# A helical minibinder on the ribonuclease VapC

The surface covered by this binder is formed by two helices of the target, the ribonuclease VapC from Pseudomonadota, and the loops that follow them. It mixes hydrophobic side chains with charged ones and exposed backbone. Every structure here, and the direction of every change in binding, comes from computation and has not been checked by measurement.

Target sequence: MAGLFFDTNVLLYAARTKLEGVDALKRPVALDLIGGHDFSVSGQVLAEFYHNAVKDGPYRLPVEEAEEWLDRIAIQPCVAVDARLVGAGAALARRYQISYWDGAILAAAHHADADLLYTEDLNDGQRYGDVTVINPFKNLPQ

Starting binder, 79 residues: GYYRRMARRQKRAFDKIFRQFRRLVRRLLGIPVDNYAETYEIYLKTDDLEVKFLYPLLKRIYNKYLYYADPDYRRRVDQ

Predicted structure:
Amino acid sequence: MAGLFFDTNVLLYAARTKLEGVDALKRPVALDLIGGHDFSVSGQVLAEFYHNAVKDGPYRLPVEEAEEWLDRIAIQPCVAVDARLVGAGAALARRYQISYWDGAILAAAHHADADLLYTEDLNDGQRYGDVTVINPFKNLPQ
Amino acid sequence: GYYRRMARRQKRAFDKIFRQFRRLVRRLLGIPVDNYAETYEIYLKTDDLEVKFLYPLLKRIYNKYLYYADPDYRRRVDQ
């Protein structure tokens, strides 16, 4: 079976109950992905998730709800972020001419032996070594 | 060993998610959920997105627990 790795935005769309318009349509898609599959994340993804979930703004979650979401996500494998992984991310960022943060997600996906990285932020269908990027929201109305 | 360690991991995860499921159902429907066997009936009775999400997740954790904890179940899956 294909190994899956999820980026932070997939998790945020699942957790944010106050989304409106087209963004609200993303929540059922994200919930199906997270509930229906095994996947990996990294320490970076979890940290970004929590930070964005509780920060001030229209989509802020109560801390209790954000902690419940961390429990749901943490049942899956999580790639630890150490100096070696940071270095690998920087190398991928240089190689593919992408941001460090995108390089870091790709490095974690490779470390997890993922086949597919689910994210909005890179080009759908593009391969980065053995990892193929999938935008799970590409077919939703604009 | 390995199987026992994995089973304990799945049991801890199950307890956390089952607690969340019970709390959600109490909030939405006003009823208690006493054991895992009751969760399927509740899943069928509601269209709530969070219940529709938590039940499949809980089922997958429970099945992983069985795989690691029950050699007879494991043999059936491996066939």
């Amino acid at each position: 079976m294909a190994g899956l790795f999820f980026d932070t935005n997939v998790l945020l769309y699942a957790a944010r109950t106050k989304l409106e318009g087209v963004d609200a349509l993303k929540r059922p898609v994200a919930l199906d992905l997270i509930g229906g599959h095994d996947f990996s994340v990294s320490g970076q993804v979890l940290a970004e998730f929590y930070h964005n979930a509780v920060k001030d703004g229209p989509y802020r979650l109560p801390v209790e709800e954000a902690e419940e979401w961390l429990d749901r996500i943490a049942i899956q494998p999580c790639v630890a972020v150490d100096a070696r992984l940071v270095g690998a991310g920087a190398a991928l960022a240089r190689r593919y001419q992408i941001s460090y943060w995108d390089g870091a997600i790709l490095a974690a996906a490779h470390h997890a032996d993922a086949d597919l990285l689910y994210t909005e932020d890179l080009n759908d269908g593009q391969r980065y070594g053995d990892v193929t990027v999938i935008n799970p929201f590409k077919n939703l109305p604009q | 060993g390995y199987y026992r360690r994995m089973a304990r991991r799945q049991k801890r995860a199950f307890d956390k998610i089952f607690r969340q499921f019970r709390r959600l159902v109490r909030r939405l429907l006003g009823i208690p959920v006493d054991n895992y066997a009751e969760t399927y009936e509740i899943y069928l009775k509601t269209d709530d997105l969070e219940v529709k999400f938590l039940y499949p997740l809980l089922k997958r954790i429970y099945n992983k627990y069985l795989y690691y904890a029950d050699p007879d179940y494991r043999r059936r899956v491996d066939q």

Binder helix 1 lies along the target helix carrying Glu68, Arg72 and Ile75. Binder helix 3 reaches from there across to the target's Leu31, Ile34 and Gly35 and the loop holding His37 and Asp38. Each mutant is built on, and compared with, the working design, meaning the best one so far.

## Mutant 1: positions 20, 54, 57 and 60

Together, p.Gln20Asn, p.Leu54Glu, p.Leu57Ile and p.Arg60Gln leave the predicted hold on the target far looser. No reliable complex emerges, so we can only ask what the old side chains provide. Binder Gln20 hydrogen-bonds to the target's Glu68 backbone and Arg72, while Leu54 and Leu57 rest against that arginine. Binder Arg60 bonds to the backbone of target Gly35 and His37 and pairs with Asp38. Shortening the amide, putting charge into the packing and neutralizing the arginine could each hurt, but their effects cannot be separated.

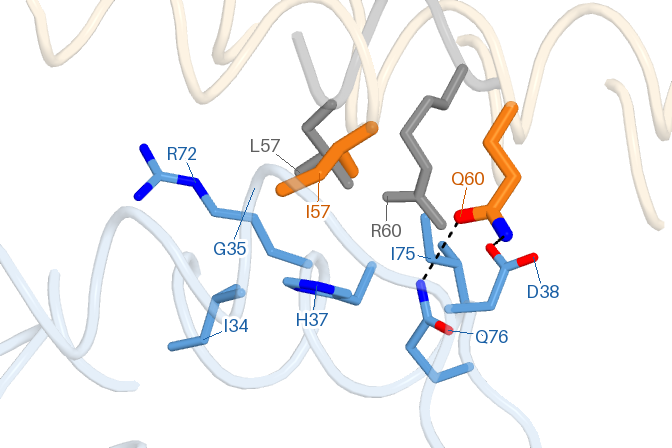
Binder mutations p.Arg60Gln and p.Leu57Ile near target Gly35, His37, Asp38, Arg72 and Ile75, with old side chains gray, new ones orange and target residues blue. In every panel, a dashed line is a polar contact in that particular model; the text counts only contacts that most of the models share.

## Mutant 2: positions 17 and 57

The p.Ile17Val, p.Leu57Asn mutant performs far worse than the working design in the prediction, and its placement is uncertain. Binder Ile17 and Leu57 normally meet target Arg72 from different helices, with Leu57 also covering Ile75. An arginine's long aliphatic stem is a useful packing surface, and a shorter valine and a polar asparagine probably cover it poorly.

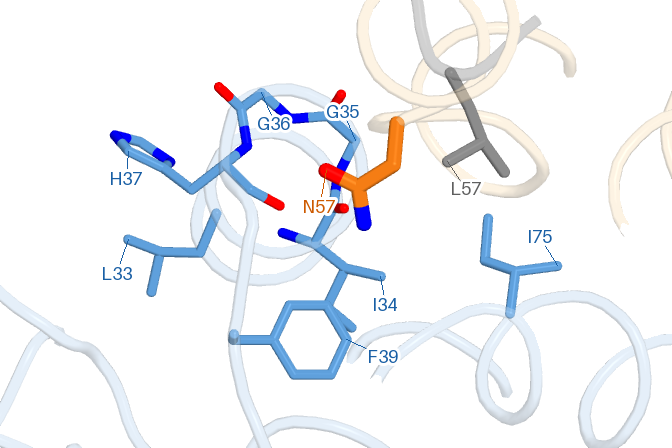
Binder mutation p.Leu57Asn, laid onto the earlier design's pose, near target Ile34, Gly35 and Ile75.

## Mutant 3: position 49

Given p.Leu49Phe, the binder is expected to fall short of the working design. Leu49, in binder helix 3, only grazes target Arg27, Pro28 and Leu31, whereas the phenylalanine packs against Pro28 and Leu31. The contacts do not explain the loss, and they warn us that added packing need not be an improvement.

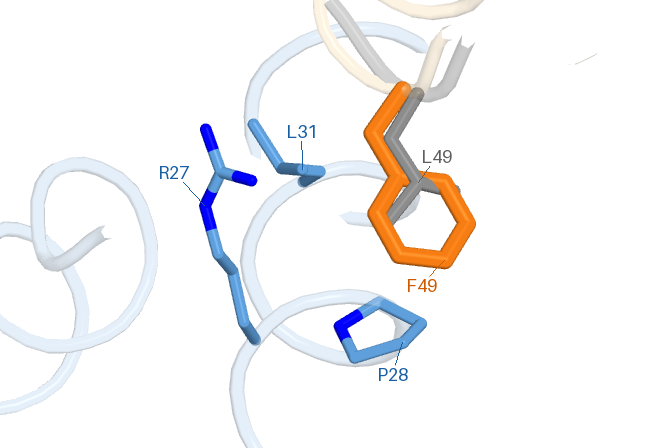
Binder mutation p.Leu49Phe beside target Arg27, Pro28 and Leu31.

## Mutant 4: positions 41 and 73

With p.Glu41Ala and p.Tyr73Phe, the binder gains predicted affinity, and this becomes the working design. The sites lie in binder helices 2 and 4, and neither makes lasting contact with the target before or after. Alanine favors helices and phenylalanine is easier to bury than tyrosine, so the fold may benefit, though the interface offers no explanation.

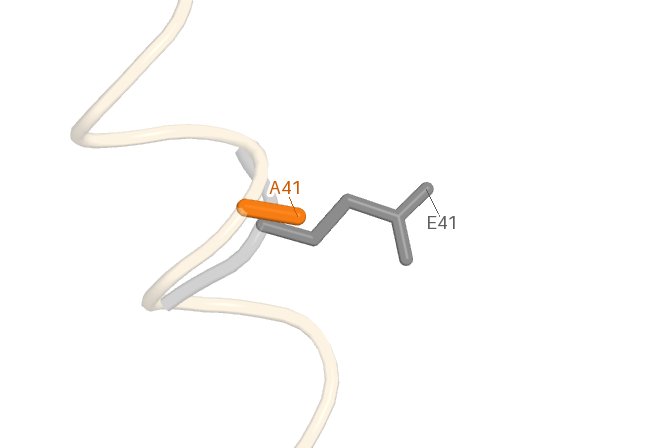
Binder mutation p.Glu41Ala, with no target residue close enough to be drawn.

## Mutant 5: positions 23, 53, 57 and 60

Combining p.Arg23Thr, p.Phe53Ile, p.Leu57Glu and p.Arg60Pro greatly loosens the modelled grip, leaving no trustworthy pose. The binder gives up the arginines that pair with target Glu68 and Asp38, along with the Phe53 ring that lies against target Leu31, Ile34, Gly35, Trp69 and Arg72. It also takes a charge at a packing position and a proline within helix 3. Any of these could be responsible.

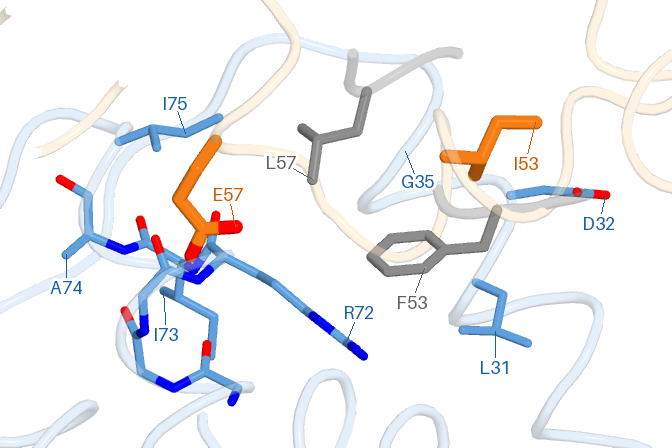
Binder mutations p.Phe53Ile and p.Leu57Glu, laid onto the earlier design's pose, near target Leu31, Gly35, Trp69, Arg72 and Ile75.

## Mutant 6: positions 16 and 54

Against the target, the p.Lys16Leu, p.Leu54Ile mutant is computed to do worse than the working design. Binder Leu16 packs on target Asp71, which the lysine only brushes, but Ile54 nearly loses touch with target Arg72. The neighbors rearrange too: binder Glu50 trades target Arg72 for Arg27, and Gln20 loses its hydrogen bond to target Asp71. Poorer engagement of Arg72 may outweigh the new contacts, and leucine is hardly a natural partner for a carboxylate.

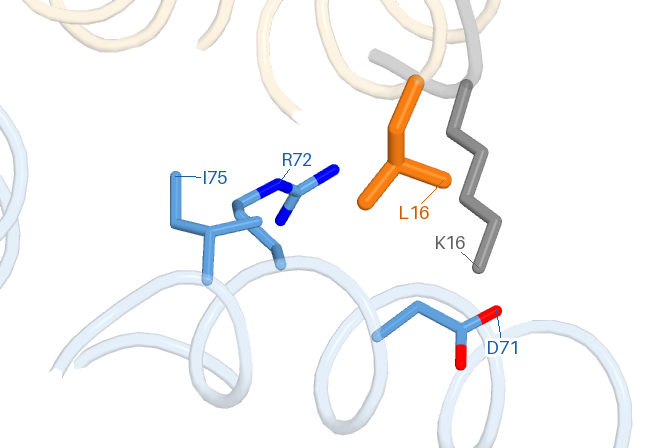
Binder mutation p.Lys16Leu beside target Asp71, Arg72 and Ile75.

## Mutant 7: position 56

Given p.Pro56Val, the binder should, by prediction, surpass the working design, and the valine is carried forward. Pro56 in binder helix 3 barely reaches target Gly35, while valine packs against it. Glycine leaves the backbone open to a small hydrophobic neighbor, and replacing proline restores an amide hydrogen to the binder's helix. Either could account for the gain, which comes even though binder Ile17 slips off target Asp71 and Phe53 off target Arg72.

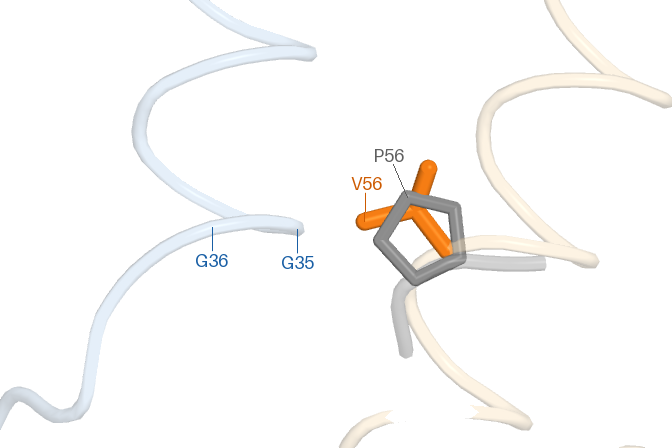
Binder mutation p.Pro56Val beside target Gly35 and Gly36.

## Mutant 8: positions 10 and 45

The p.Gln10Trp, p.Lys45Arg mutant keeps about the same predicted affinity and is not adopted. In binder helix 1, Trp10 just reaches target Ile75, where the glutamine has no stable contact. Position 45 in helix 2 stays out of the interface. Binder Arg9 gains a hydrogen bond to the target's Ile75 backbone while Ala13 loses its packing on that residue, perhaps an even trade.

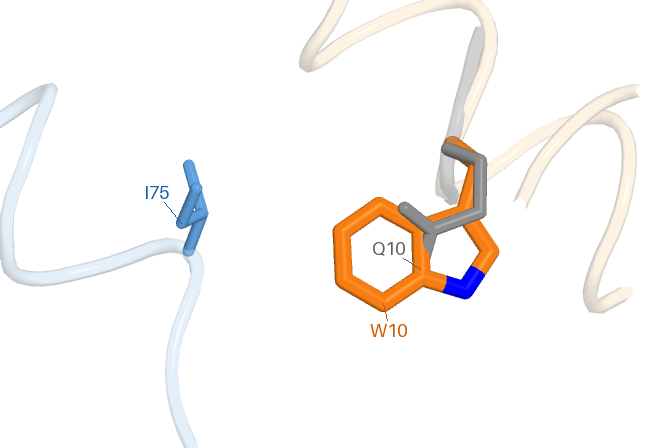
Binder mutation p.Gln10Trp beside target Ile75.

## Mutant 9: positions 20 and 53

Introducing p.Gln20Tyr and p.Phe53Trp leaves the predicted hold far looser, with no dependable docking. In the working design, binder Gln20 hydrogen-bonds to target Asp71, Arg72 and the Glu68 backbone, and Phe53 sits against target Leu31, Ile34, Gly35 and Trp69. Both closely surrounded sites receive bulkier side chains, so crowding at either is plausible.

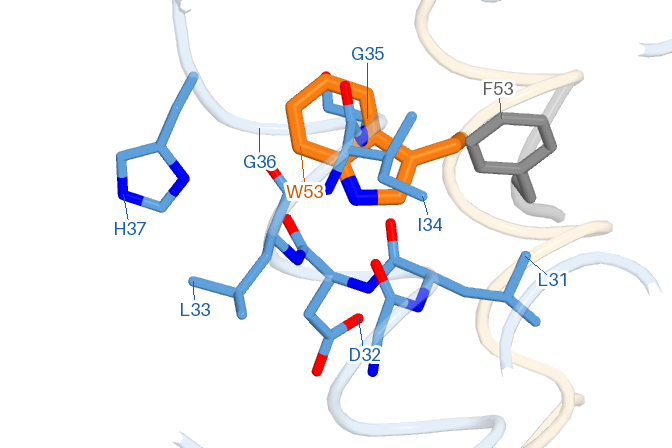
Binder mutation p.Phe53Trp, laid onto the earlier design's pose, near target Leu31, Ile34 and Gly35.

## Mutant 10: position 20

On its own, p.Gln20Trp performs far worse than the working design in the model, and no convincing complex forms. Glutamine's slim, flexible side chain both donates and accepts hydrogen bonds among target Glu68, Asp71 and Arg72. An indole is much larger and offers only a donor. Reach and polar geometry seem to matter here, which would also fit the earlier mutants carrying asparagine or tyrosine.

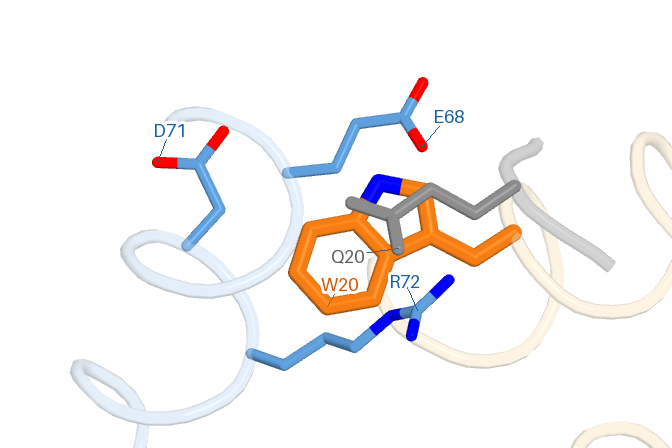
Binder mutation p.Gln20Trp among target Glu68, Asp71 and Arg72.

## Mutant 11: positions 17 and 54

Given p.Ile17Leu and p.Leu54Phe, the binder is expected to fall far short of the working design. The local packing looks healthy: binder Leu17 adds target Asp71 to its contacts with Arg72 and Ile75, and Phe54 still rests on Arg72. However, binder Gln20 loses its hydrogen bonds to target Arg72 and the Glu68 backbone, and Ala13 leaves target Ile75. Reshaping the packing around Arg72 may displace helix 1, and a new bond from binder Arg60 to the target's His37 backbone does not make up for it.

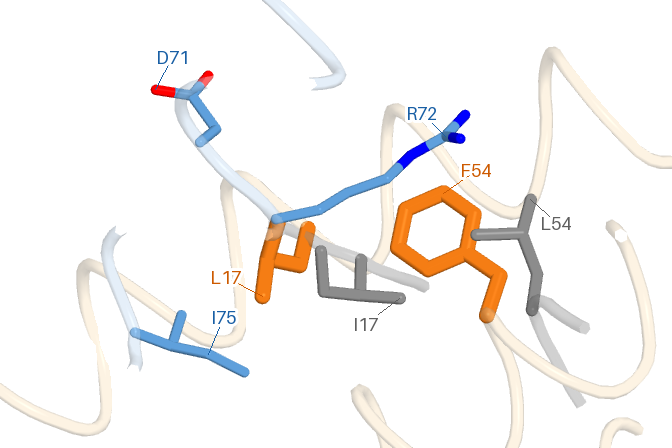
Binder mutations p.Ile17Leu and p.Leu54Phe around target Asp71, Arg72 and Ile75.

## Mutant 12: positions 50 and 54

The p.Glu50Tyr, p.Leu54Lys mutant loses a great deal of predicted affinity and cannot be placed with confidence. Both helix 3 positions serve target Arg72, Glu50 through a salt bridge and Leu54 through packing. The mutant removes the countercharge and sets a positive lysine beside the arginine, so electrostatic repulsion is a reasonable guess.

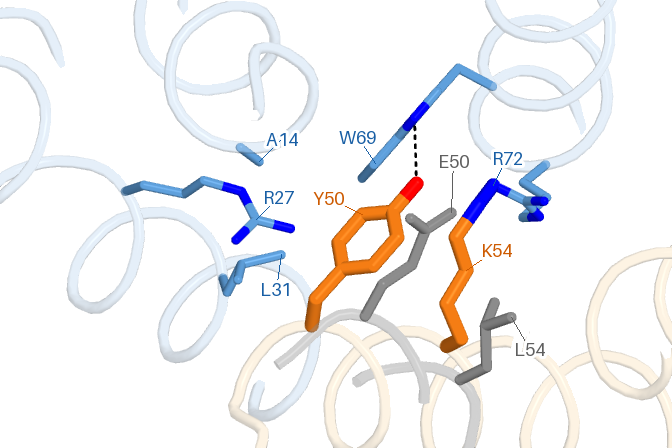
Binder mutations p.Glu50Tyr and p.Leu54Lys near target Arg27, Leu31, Trp69 and Arg72.

## Mutant 13: position 53

Taken alone, p.Phe53Trp loosens the modelled hold relative to the working design. The indole keeps contact with target Ile34, Gly35 and Trp69 but exchanges Leu31 for Arg72, and binder Arg60 stops packing on target Gly36. The larger ring apparently sits less well in this hydrophobic patch. The loss is milder than in mutant 9, suggesting that Tyr20 contributes to the collapse there.

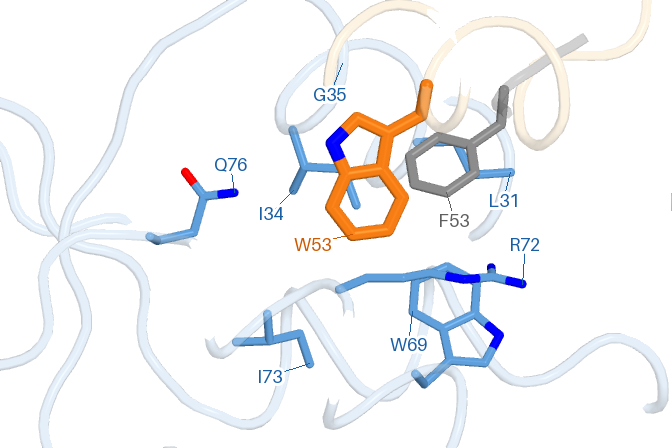
Binder mutation p.Phe53Trp among target Leu31, Ile34, Gly35, Trp69 and Arg72.

## Mutant 14: positions 20, 57, 60 and 64

Carrying p.Gln20Arg, p.Leu57Lys, p.Arg60Gly and p.Lys64Ile, the binder is computed to perform far worse than the working design, with no credible pose. Positive charges replace binder Gln20 and Leu57, both neighbors of target Arg72. Meanwhile Arg60 and Lys64, the binder's partners for target Asp38, disappear. The charge pattern looks mismatched at both sites, though no single mutation can be blamed.

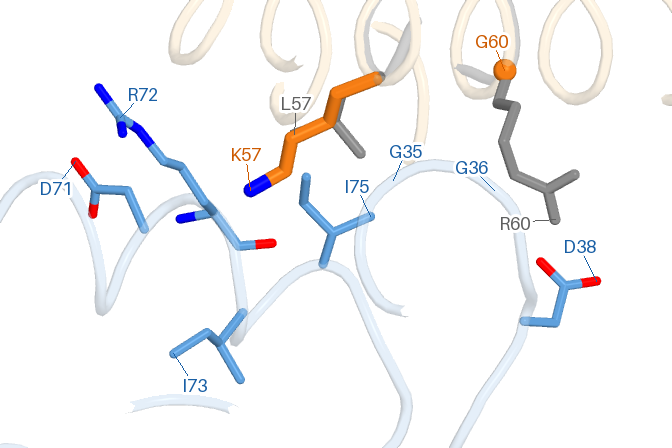
Binder mutations p.Arg60Gly and p.Leu57Lys, laid onto the earlier design's pose, near target Gly36, Asp38, Arg72 and Ile75.

## Mutant 15: positions 53 and 57

Given p.Phe53Met and p.Leu57Asn, predicted binding falls well short of the working design. Binder Met53 keeps target Leu31 and Trp69 but lets go of Ile34 and Gly35. Binder Asn57 only skims those last two and abandons the leucine's packing on target Arg72 and Ile75. The hydrophobic center of helix 3 thins out, which probably explains the size of the loss.

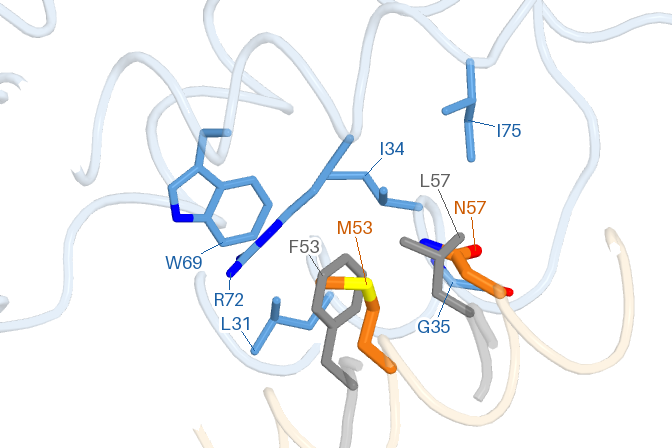
Binder mutations p.Phe53Met and p.Leu57Asn near target Leu31, Ile34, Gly35, Trp69, Arg72 and Ile75.

## Mutant 16: positions 6, 10, 19 and 34

With p.Met6Gln, p.Gln10Trp, p.Arg19Pro and p.Asp34Lys, the binder gains predicted affinity, and all four are kept. Position 34 lies in a binder loop and the rest in helix 1. None of the old residues steadily touches the target, and among the new ones only Trp10 grazes target Ile75. Binder Arg9 bonds to that residue's backbone, as in mutant 8, and Ile17 returns to target Asp71. In exchange, binder Lys16 loses a salt bridge to target Asp71 and Val56 its packing on target Gly35. These shifts do not clearly explain the gain, especially as proline usually strains a helix.

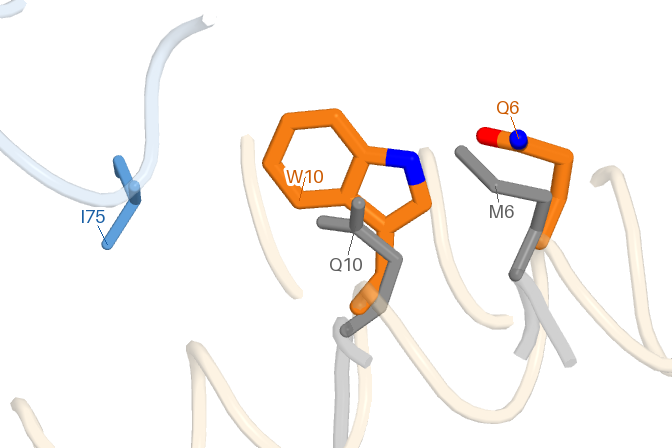
Binder mutations p.Gln10Trp and p.Met6Gln, shown with target Ile75.

## The final design

Mutant 16 is the best overall, with a confidently modelled interface and far better predicted binding than the start. It also inherits p.Glu41Ala, p.Tyr73Phe and p.Pro56Val.

Final binder: GYYRRQARRWKRAFDKIFPQFRRLVRRLLGIPVKNYAETYAIYLKTDDLEVKFLYVLLKRIYNKYLYYADPDFRRRVDQ

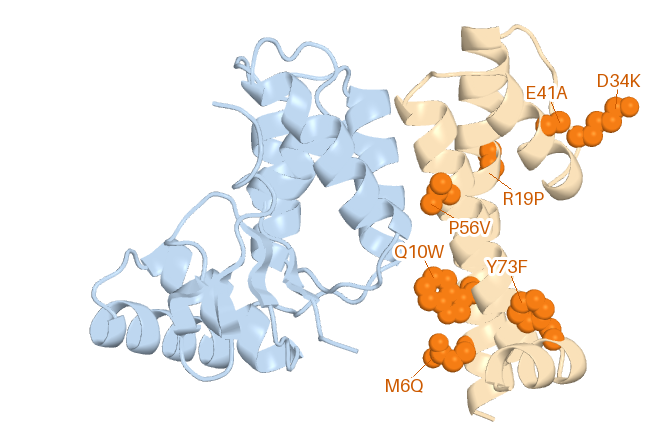
The whole final complex, with the target pale blue, the binder pale orange and side chains that differ from the start as orange spheres.

## What this target wants

The predictions favor a binder that surrounds target Arg72, with aliphatic Ile17, Leu54 and Leu57 packing against it and acidic Glu50 answering its charge. Binder Gln20 adds a slim amide that links it to target Asp71 and the Glu68 backbone. Phenylalanine is favored at binder position 53, over target Leu31, Ile34, Gly35 and Trp69, and valine is preferred to proline at 56.

Around this center, the models keep basic side chains on the target's acids: binder Arg23 for Glu68, and Arg60 and Lys64 for Asp38. Binder Ala13 and Ile61 cover target Ile75, while Arg9 bonds to its backbone.

The predictions argue against tryptophan at binder positions 20 and 53 and phenylalanine at 49, each tested alone. Less certainly, because those mutations come in groups, they disfavor polar or reshaped side chains at 54 and 57, positive charge beside target Arg72, and loss of the salt bridges. All the predicted gains come from leaving the central contact residues in place and changing the rim or positions away from the interface.